# Shaping a nanobody against an SH3b domain-containing protein

Target, an alphaproteobacterial SH3b domain-containing protein: MLIAVFMAISVALPSKNGVAASSDVPRFVSLSSDKVNVRVGPGKRYPISWVYVRSGWPVEVIAEYERWRQIRDVEGATGWIHTNLLSNRRTILITNKQRPVYEEADGDSPVILLVDPGVQGKLLECNGFWCEVEIAGNKGWLKAAHFYGVFENEKIR

Starting nanobody, numbered sequentially: QVQLVESGGGLVRPGGSLRLSCAASGSIDGIASMGWYRQAPGKQRELVARIYYFSPNEYADSVKGRFTISRDNAKNAVYLQMNSLKPEDTAVYYCNAKHHGLPPQEYWGQGTQVTVSS

A model of the two together, with the target as the first chain:
């Protein structure tokens, strides 16, 4: 994994220096088109390696170069996508096996949906272990470990 | 913390078959993909096959048409069916799991020996 450590150095050398690498990397984004070319490098001159055909699919941005973003997907594949094909809207993808969606952020609350791997949803809120999502117009709570689209212990309001 | 346990290695004559198994336990919910690698004496470890949830399986050119990777999600297990074995397939075979997270992690089994010999 390459972190854009470079950006931390160029910046602000004020006394409270933390590393000023893009604090946004790594971050989750989603695909904004039903056809997204993924290239071997950051530019149209680089060959297309594969093509995503699912709008809304979550990916991690792990590096940036000009208007290009290096992403890593749910299966660990990496490549470069133009920023016009990405959205900052957060989404999720159910992974591994069928997962329960609960009425509350509590495993003892009623299950309102059972969702298969590959189902996408909107990410609404996270408290670290539980996230509120919207799937097919239904809001409910998933365990963060049961889907791709959030970082471990991530809090989102 | 994913543990991977391989089985099924052994000695076989050229043209024979073996089936390798890899059982995963621990934090399996976060597994993104699983695969088999091999390392022959004096060579670098190389990918043999990898299985994904949403993408086509991946195979090294040297094994296409002879090896098949498969998965049993109920058992959290991955298999490598190896047919038409050749002496150049002799190696230690390692199970690998890629686990998404921050940072992403890889886990390796301890390896199982496959020997193809007259």
């Amino acid at each position: 994994m390459l972190i854009a450590v470079f950006m931390a150095i160029s910046v602000a050398l004020p006394s409270k220096n933390g590393v000023a690498a893009s604090s946004d990397v790594p971050r989750f984004v989603s695909l904004s088109s039903d056809k997204v070319n993924v290239r071997v490098g950051p530019g149209k001159r680089y060959p297309i390696s594969w093509v995503y055909v699912r709008s809304g699919w979550p990916v991690e941005v792990i590096a940036e170069y000009e208007r290009w973003r290096q992403i890593r997907d749910v299966e660990g594949a990496t490549g470069w996508i133009h920023t016009n094909l990405l959205s900052n809207r957060r989404t999720i993808l159910i992974t591994n096996k069928q997962r329960p969606v609960y009425e509350e952020a509590d495993g003892d609350s009623p299950v309102i949906l059972l969702v298969d791997p590959g189902v996408q949803g909107k990410l609404l809120e996270c408290n670290g272990f539980w996230c509120e999502v919207e799937i097919a117009g239904n809001k409910g709570w998933l365990k963060a470990a049961h889907f791709y689209g959030v970082f471990e212990n991530e809090k989102i309001r | 913390q994913v543990q991977l346990v391989e089985s099924g290695g052994g000695l076989v004559r050229p043209g024979g078959s073996l089936r390798l198994s890899c059982a995963a336990s621990g934090s399996i919910d976060g597994i993104a993909s699983m695969g088999w690698y091999r390392q022959a004496p004096g060579k670098q470890r190389e990918l043999v096959a990898r299985i994904y949830y949403f993408s086509p399986n991946e195979y090294a050119d040297s094994v296409k048409g002879r090896f098949t990777i498969s998965r049993d999600n109920a058992k959290n297990a991955v298999y490598l069916q190896m047919n038409s074995l050749k002496p150049e397939d002799t190696a230690v075979y390692y199970c690998n799991a890629k686990h998404h997270g921050l940072p992403p992690q890889e886990y390796w089994g301890q390896g199982t020996q496959v020997t193809v010999s007259s």

The site spans target strand residues such as W57, R72, L93 and R99, and loop residues including V74, E75, T95, N96 and Y148. All structures and binding outcomes here are computed rather than measured. Substitutions are always in the binder, and each variant is compared with its parent, the best design so far.

## Y52R

Q: In CDR2, Y52 rests against target E75. What does Y52R do?

A: Predicted affinity decreases, and no reliable pose emerges. Arginine could in principle pair with glutamate, but a nearby opposite charge is apparently not enough.

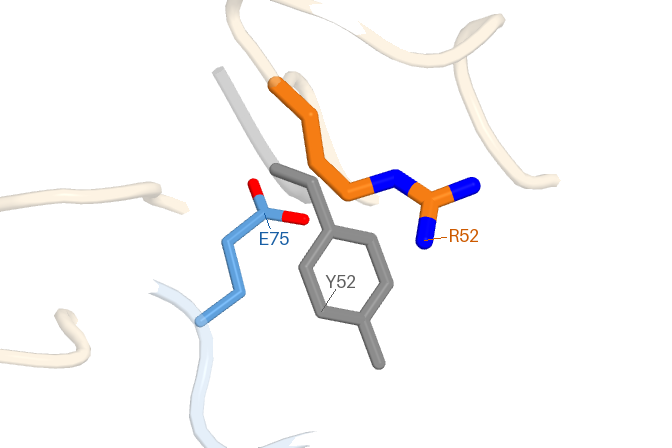
Y52R beside target E75, with the old side chain gray, the new one orange and target residues blue. Throughout, dashed lines are the polar contacts of just the one model drawn; the text follows the consensus of the predictions, so the two can differ.

## H100Y

Q: H100 in CDR3 lies against target Y148. How does H100Y fare?

A: It is disfavored by the calculation. The binder's placement becomes uncertain, so contacts cannot explain why tyrosine hurts in this parent.

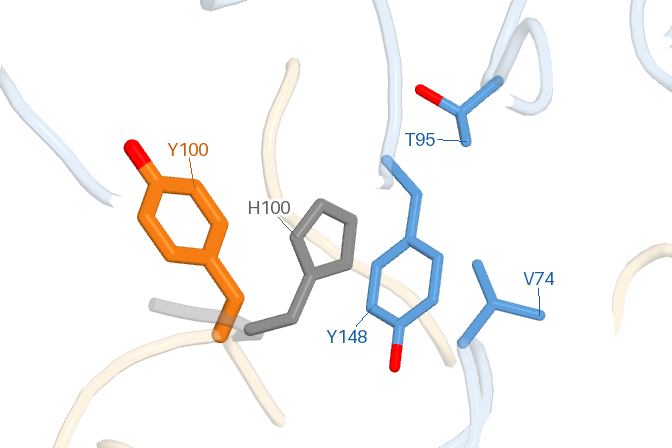
H100Y laid onto the earlier design's pose, with target V74, T95 and Y148.

## F54L+S55G+P104Y

Q: In CDR2, F54 contacts a largely hydrophobic target patch around W57, V74 and L93, and both F54 and S55 hydrogen-bond to target E75. P104 in CDR3 meets target R72. What follows from F54L+S55G+P104Y?

A: Predicted affinity is lower, with no dependable pose. Losing the serine hydroxyl may matter, but the substitutions cannot be judged separately.

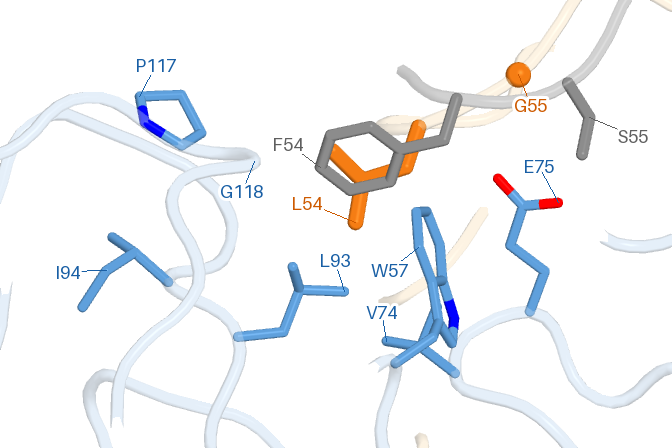
F54L+S55G near target W57, V74, E75 and L93.

## P103G

Q: P103 in CDR3 has no consistent target contact. Does P103G matter?

A: It is predicted to be helpful and enters the parent. G103 only grazes target R72, and binder P104 loses its packing there. The contacts do not explain the gain, though glycine may let the loop relax.

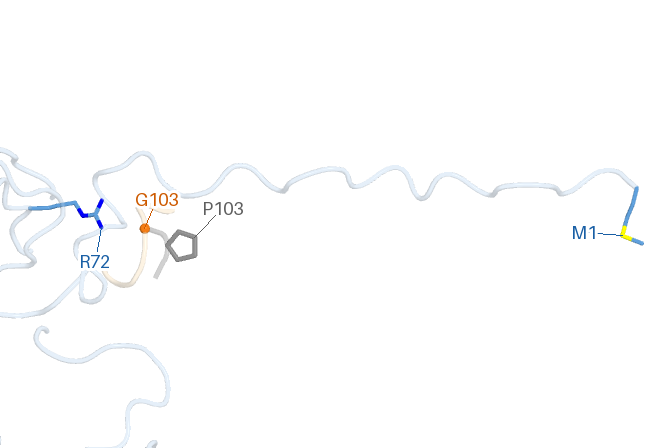
P103G with target M1 and R72.

## I31L+Y52R+S55E

Q: I31 in CDR1 brushes target N96, while Y52 packs against target E75 and S55 hydrogen-bonds to it. What about I31L+Y52R+S55E?

A: Predicted affinity is much lower, and the pose is unresolved. Y52R was already disfavored alone, and E55 may add repulsion from target E75.

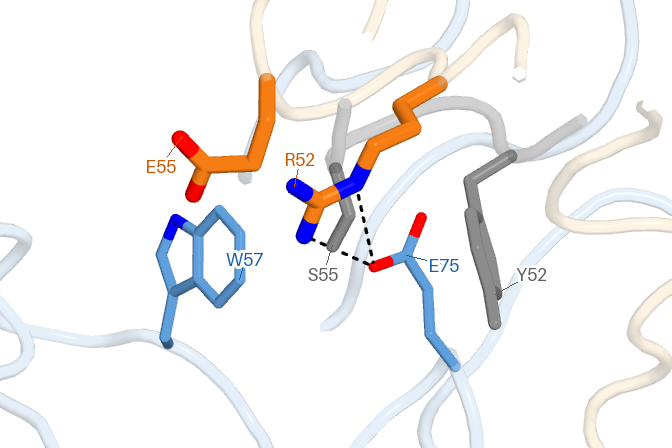
Y52R+S55E with target W57 and E75.

## P104H

Q: P104 now has no stable target contact. What is the effect of P104H?

A: Predicted affinity increases greatly, and H104 is kept. It packs against target R72 and hydrogen-bonds to it, which proline's side chain cannot do. CDR1 also gains contacts with target E75, N96 and R99, suggesting that the whole binder seats better.

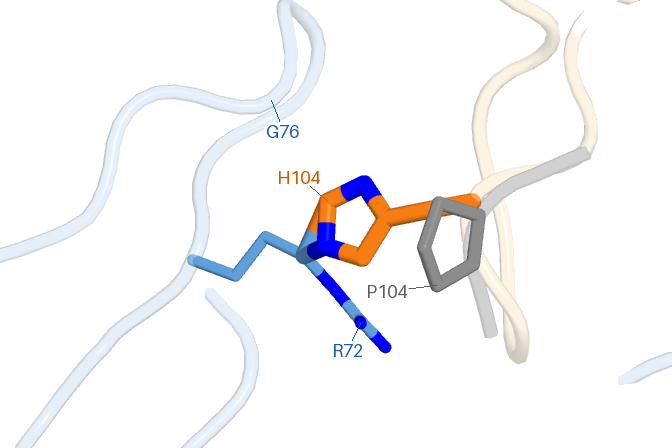
P104H with target R72 and G76.

## Y52S+K98H+H100Y

Q: Y52 leans on target E75, and K98 in CDR3 lacks a lasting contact. H100 meets target V74, T95 and Y148, hydrogen-bonding to T95. How does Y52S+K98H+H100Y compare?

A: The combination is favored by the calculation and becomes the parent. S52 hydrogen-bonds to target E75, and H98 packs against it. Y100 keeps histidine's contacts and adds a hydrogen bond to the backbone of target F147, while CDR1 exchanges some contacts. Since H100Y alone was disfavored earlier, its value may depend on its surroundings, and no single substitution can take the credit.

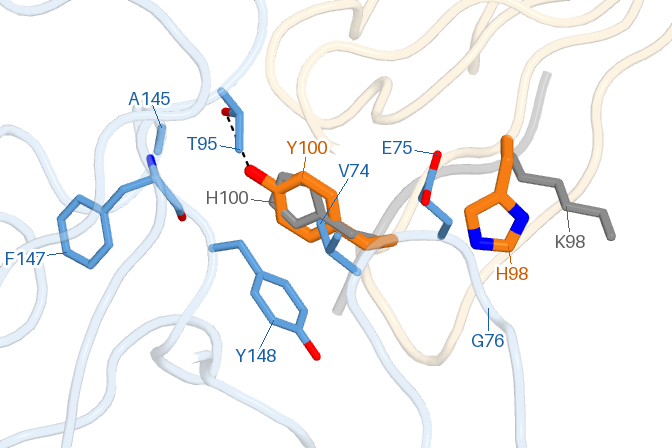
K98H+H100Y with target V74, E75, T95, F147 and Y148.

## F54V

Q: F54 covers target W57, V74, E75, L93, T95 and G118. What happens with F54V?

A: It is predicted to be harmless but no better, so F54 stays. Valine retains only target W57, V74 and E75, while binder H98 picks up target G76. A smaller hydrophobic group seems sufficient here.

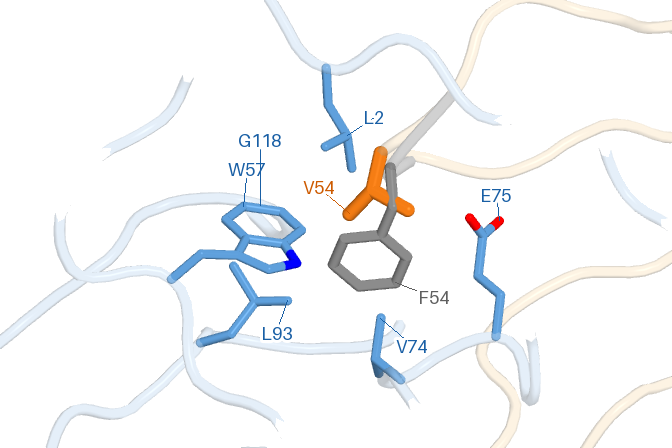
F54V with target W57, V74, E75 and L93, the old binder laid onto the new pose.

## A32V

Q: A32 in CDR1 sits against target V74 and E75. How is A32V received?

A: It is expected to hurt. V32 touches only V74. Binder F54 loses target T95, and Y100 loses its V74 packing and T95 hydrogen bond. The branched side chain probably pushes neighboring contacts apart.

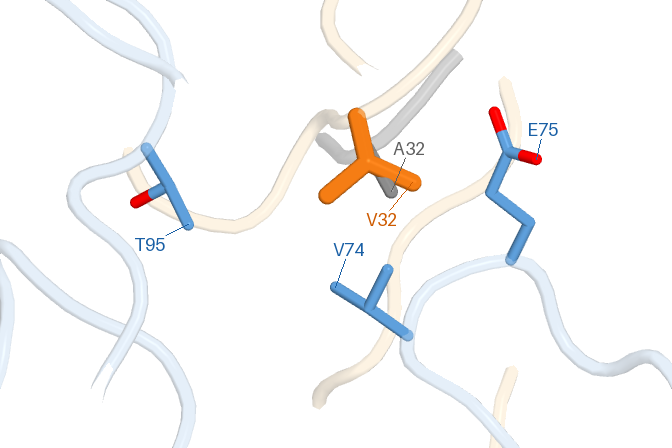
A32V with target V74, E75 and T95.

## D29G

Q: D29 in CDR1 forms a salt bridge with target R99 and hydrogen-bonds through its backbone to target T95. What does D29G change?

A: Predicted affinity decreases sharply. The backbone bond survives, but the salt bridge goes, as do binder F54's contact with target T95 and framework N76's hydrogen bond to target K97. The charge pair likely anchors this side of the interface.

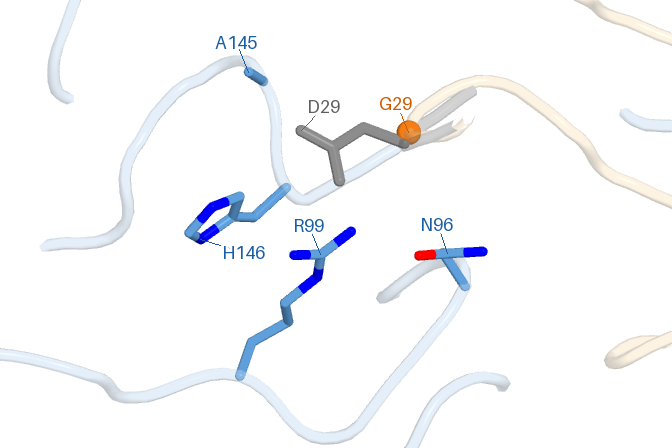
D29G with target N96, R99, A145 and H146.

## I31Y+S33D+Y100G

Q: In CDR1, I31 skims target N96 and S33 skims target E75. Y100 packs on target V74, T95 and Y148, with hydrogen bonds to T95 and F147. Where does I31Y+S33D+Y100G lead?

A: Predicted affinity is far lower, without a trustworthy pose. Removing the tyrosine ring and placing an acid near target E75 are both plausible causes, and Y31 may contribute.

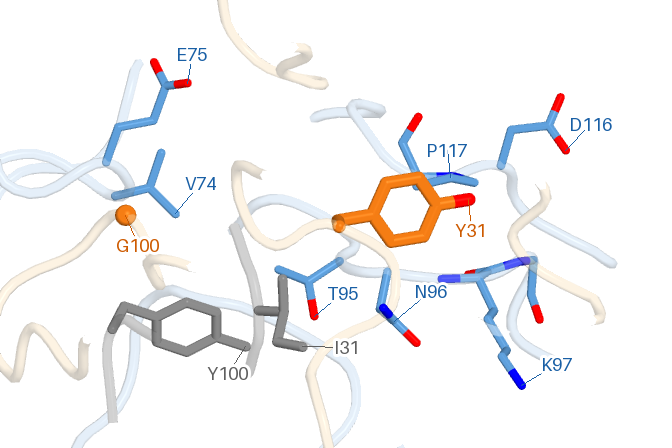
I31Y+Y100G laid onto the earlier design's pose, with target V74, E75, T95 and N96.

## Y100L

Q: Y100 combines packing with hydrogen bonds to target T95 and F147. What comes of Y100L?

A: It is predicted to be very harmful. Leucine still reaches target V74 and Y148 but makes neither hydrogen bond. Binder A32 also loses target E75, and N76 loses target K97. This position appears to need polar bonding as well as bulk.

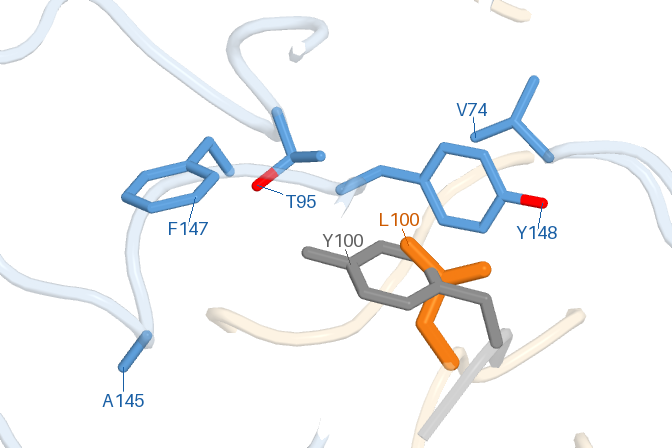
Y100L with target V74, T95, F147 and Y148.

## I28V+I31L+Y53F

Q: In CDR1, I28 lightly touches target N96 and K97, and I31 grazes N96. Y53 in CDR2 lies on target N96 and P117, hydrogen-bonding to the N96 backbone. What does I28V+I31L+Y53F yield?

A: Predicted affinity is about unchanged, and the parent stands. V28 and L31 remain marginal contacts. F53 keeps the packing without the hydrogen bond, and binder N76's bond to target K97 disappears. The hydroxyl at 53 seems dispensable, at least in this combination.

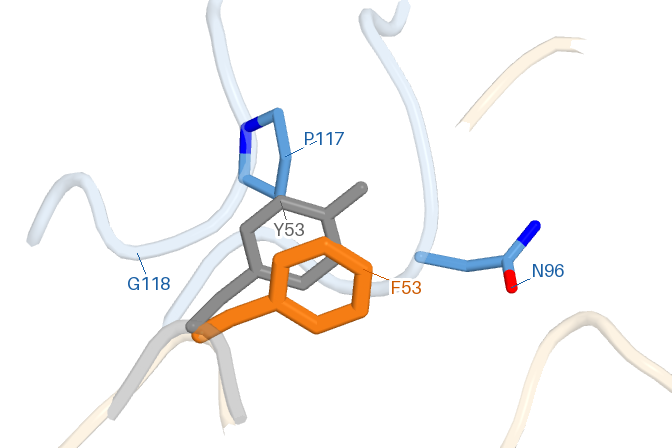
Y53F with target N96, P117 and G118.

## L102Y

Q: L102 in CDR3 just reaches target E152. Does L102Y make a difference?

A: The calculation shows essentially no change, so L102 remains. Tyrosine touches E152 just as faintly, suggesting that this edge position has little to engage.

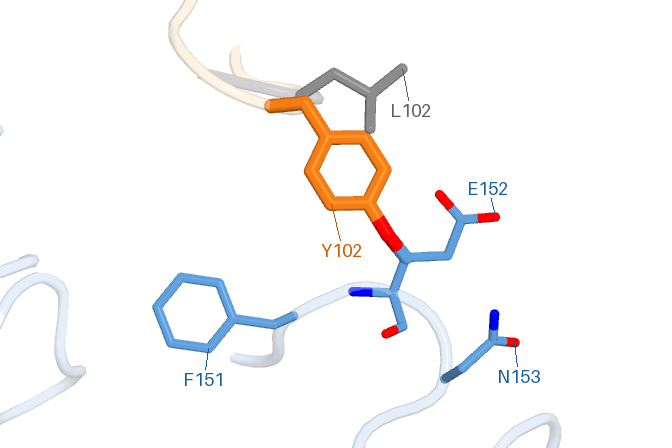
L102Y with target F151, E152 and N153.

## I31Q

Q: I31 makes only glancing contact with target N96. What is the result of I31Q?

A: Predicted affinity falls steeply, and no convincing pose is found. So light a contact does not explain this. Because leucine was tolerated alongside I28V+Y53F, an aliphatic side chain here may support the shape of CDR1.

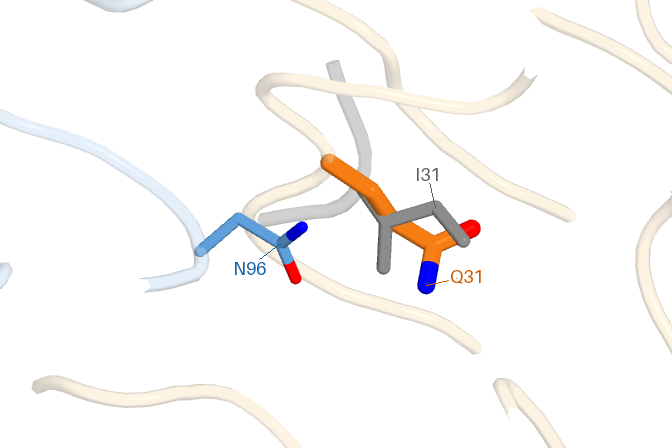
I31Q beside target N96.

## What this target wants from a binder

The best design carries Y52S+K98H+H100Y+P103G+P104H. Its predicted affinity is much higher than the starting nanobody's, and its interface is modelled with confidence.

Final sequence: QVQLVESGGGLVRPGGSLRLSCAASGSIDGIASMGWYRQAPGKQRELVARISYFSPNEYADSVKGRFTISRDNAKNAVYLQMNSLKPEDTAVYYCNAHHYGLGHQEYWGQGTQVTVSS

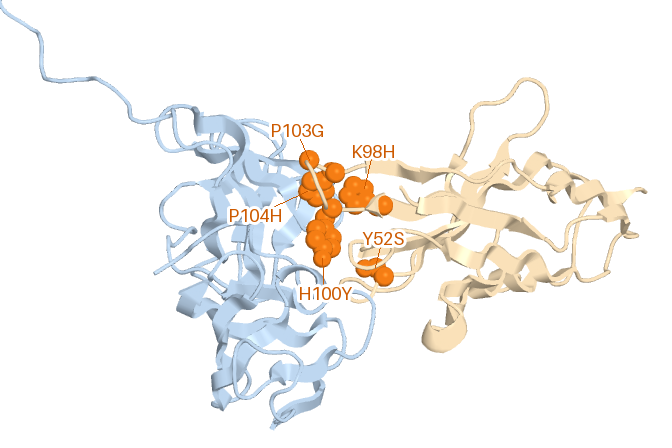
The final complex, target pale blue and binder pale orange, with side chains that differ from the start as orange spheres.

The predictions favor an acidic D29 opposite target R99, and a histidine at 104 that packs on target R72 and, in the final model, hydrogen-bonds to R72 and E60. In this setting they favor Y100, whose ring lies against target V74, T95 and Y148 while it hydrogen-bonds to T95 and F147. Target E75 is met by the small hydroxyl side chains of S52 and S55 and by H98, although none was tested alone.

Around these anchors, the preferred pattern is a small A32, an aliphatic residue at 31, a flexible G103, a ring at 53 and a hydrophobic group at 54 facing target W57 and V74. Positions 54 and 102 show some latitude in size.

The calculations argue against removing D29's side chain, replacing Y100 with leucine, enlarging A32 to valine, and placing glutamine at 31 or arginine at 52. Acids near target E75 also look unpromising, though they appeared only alongside other substitutions.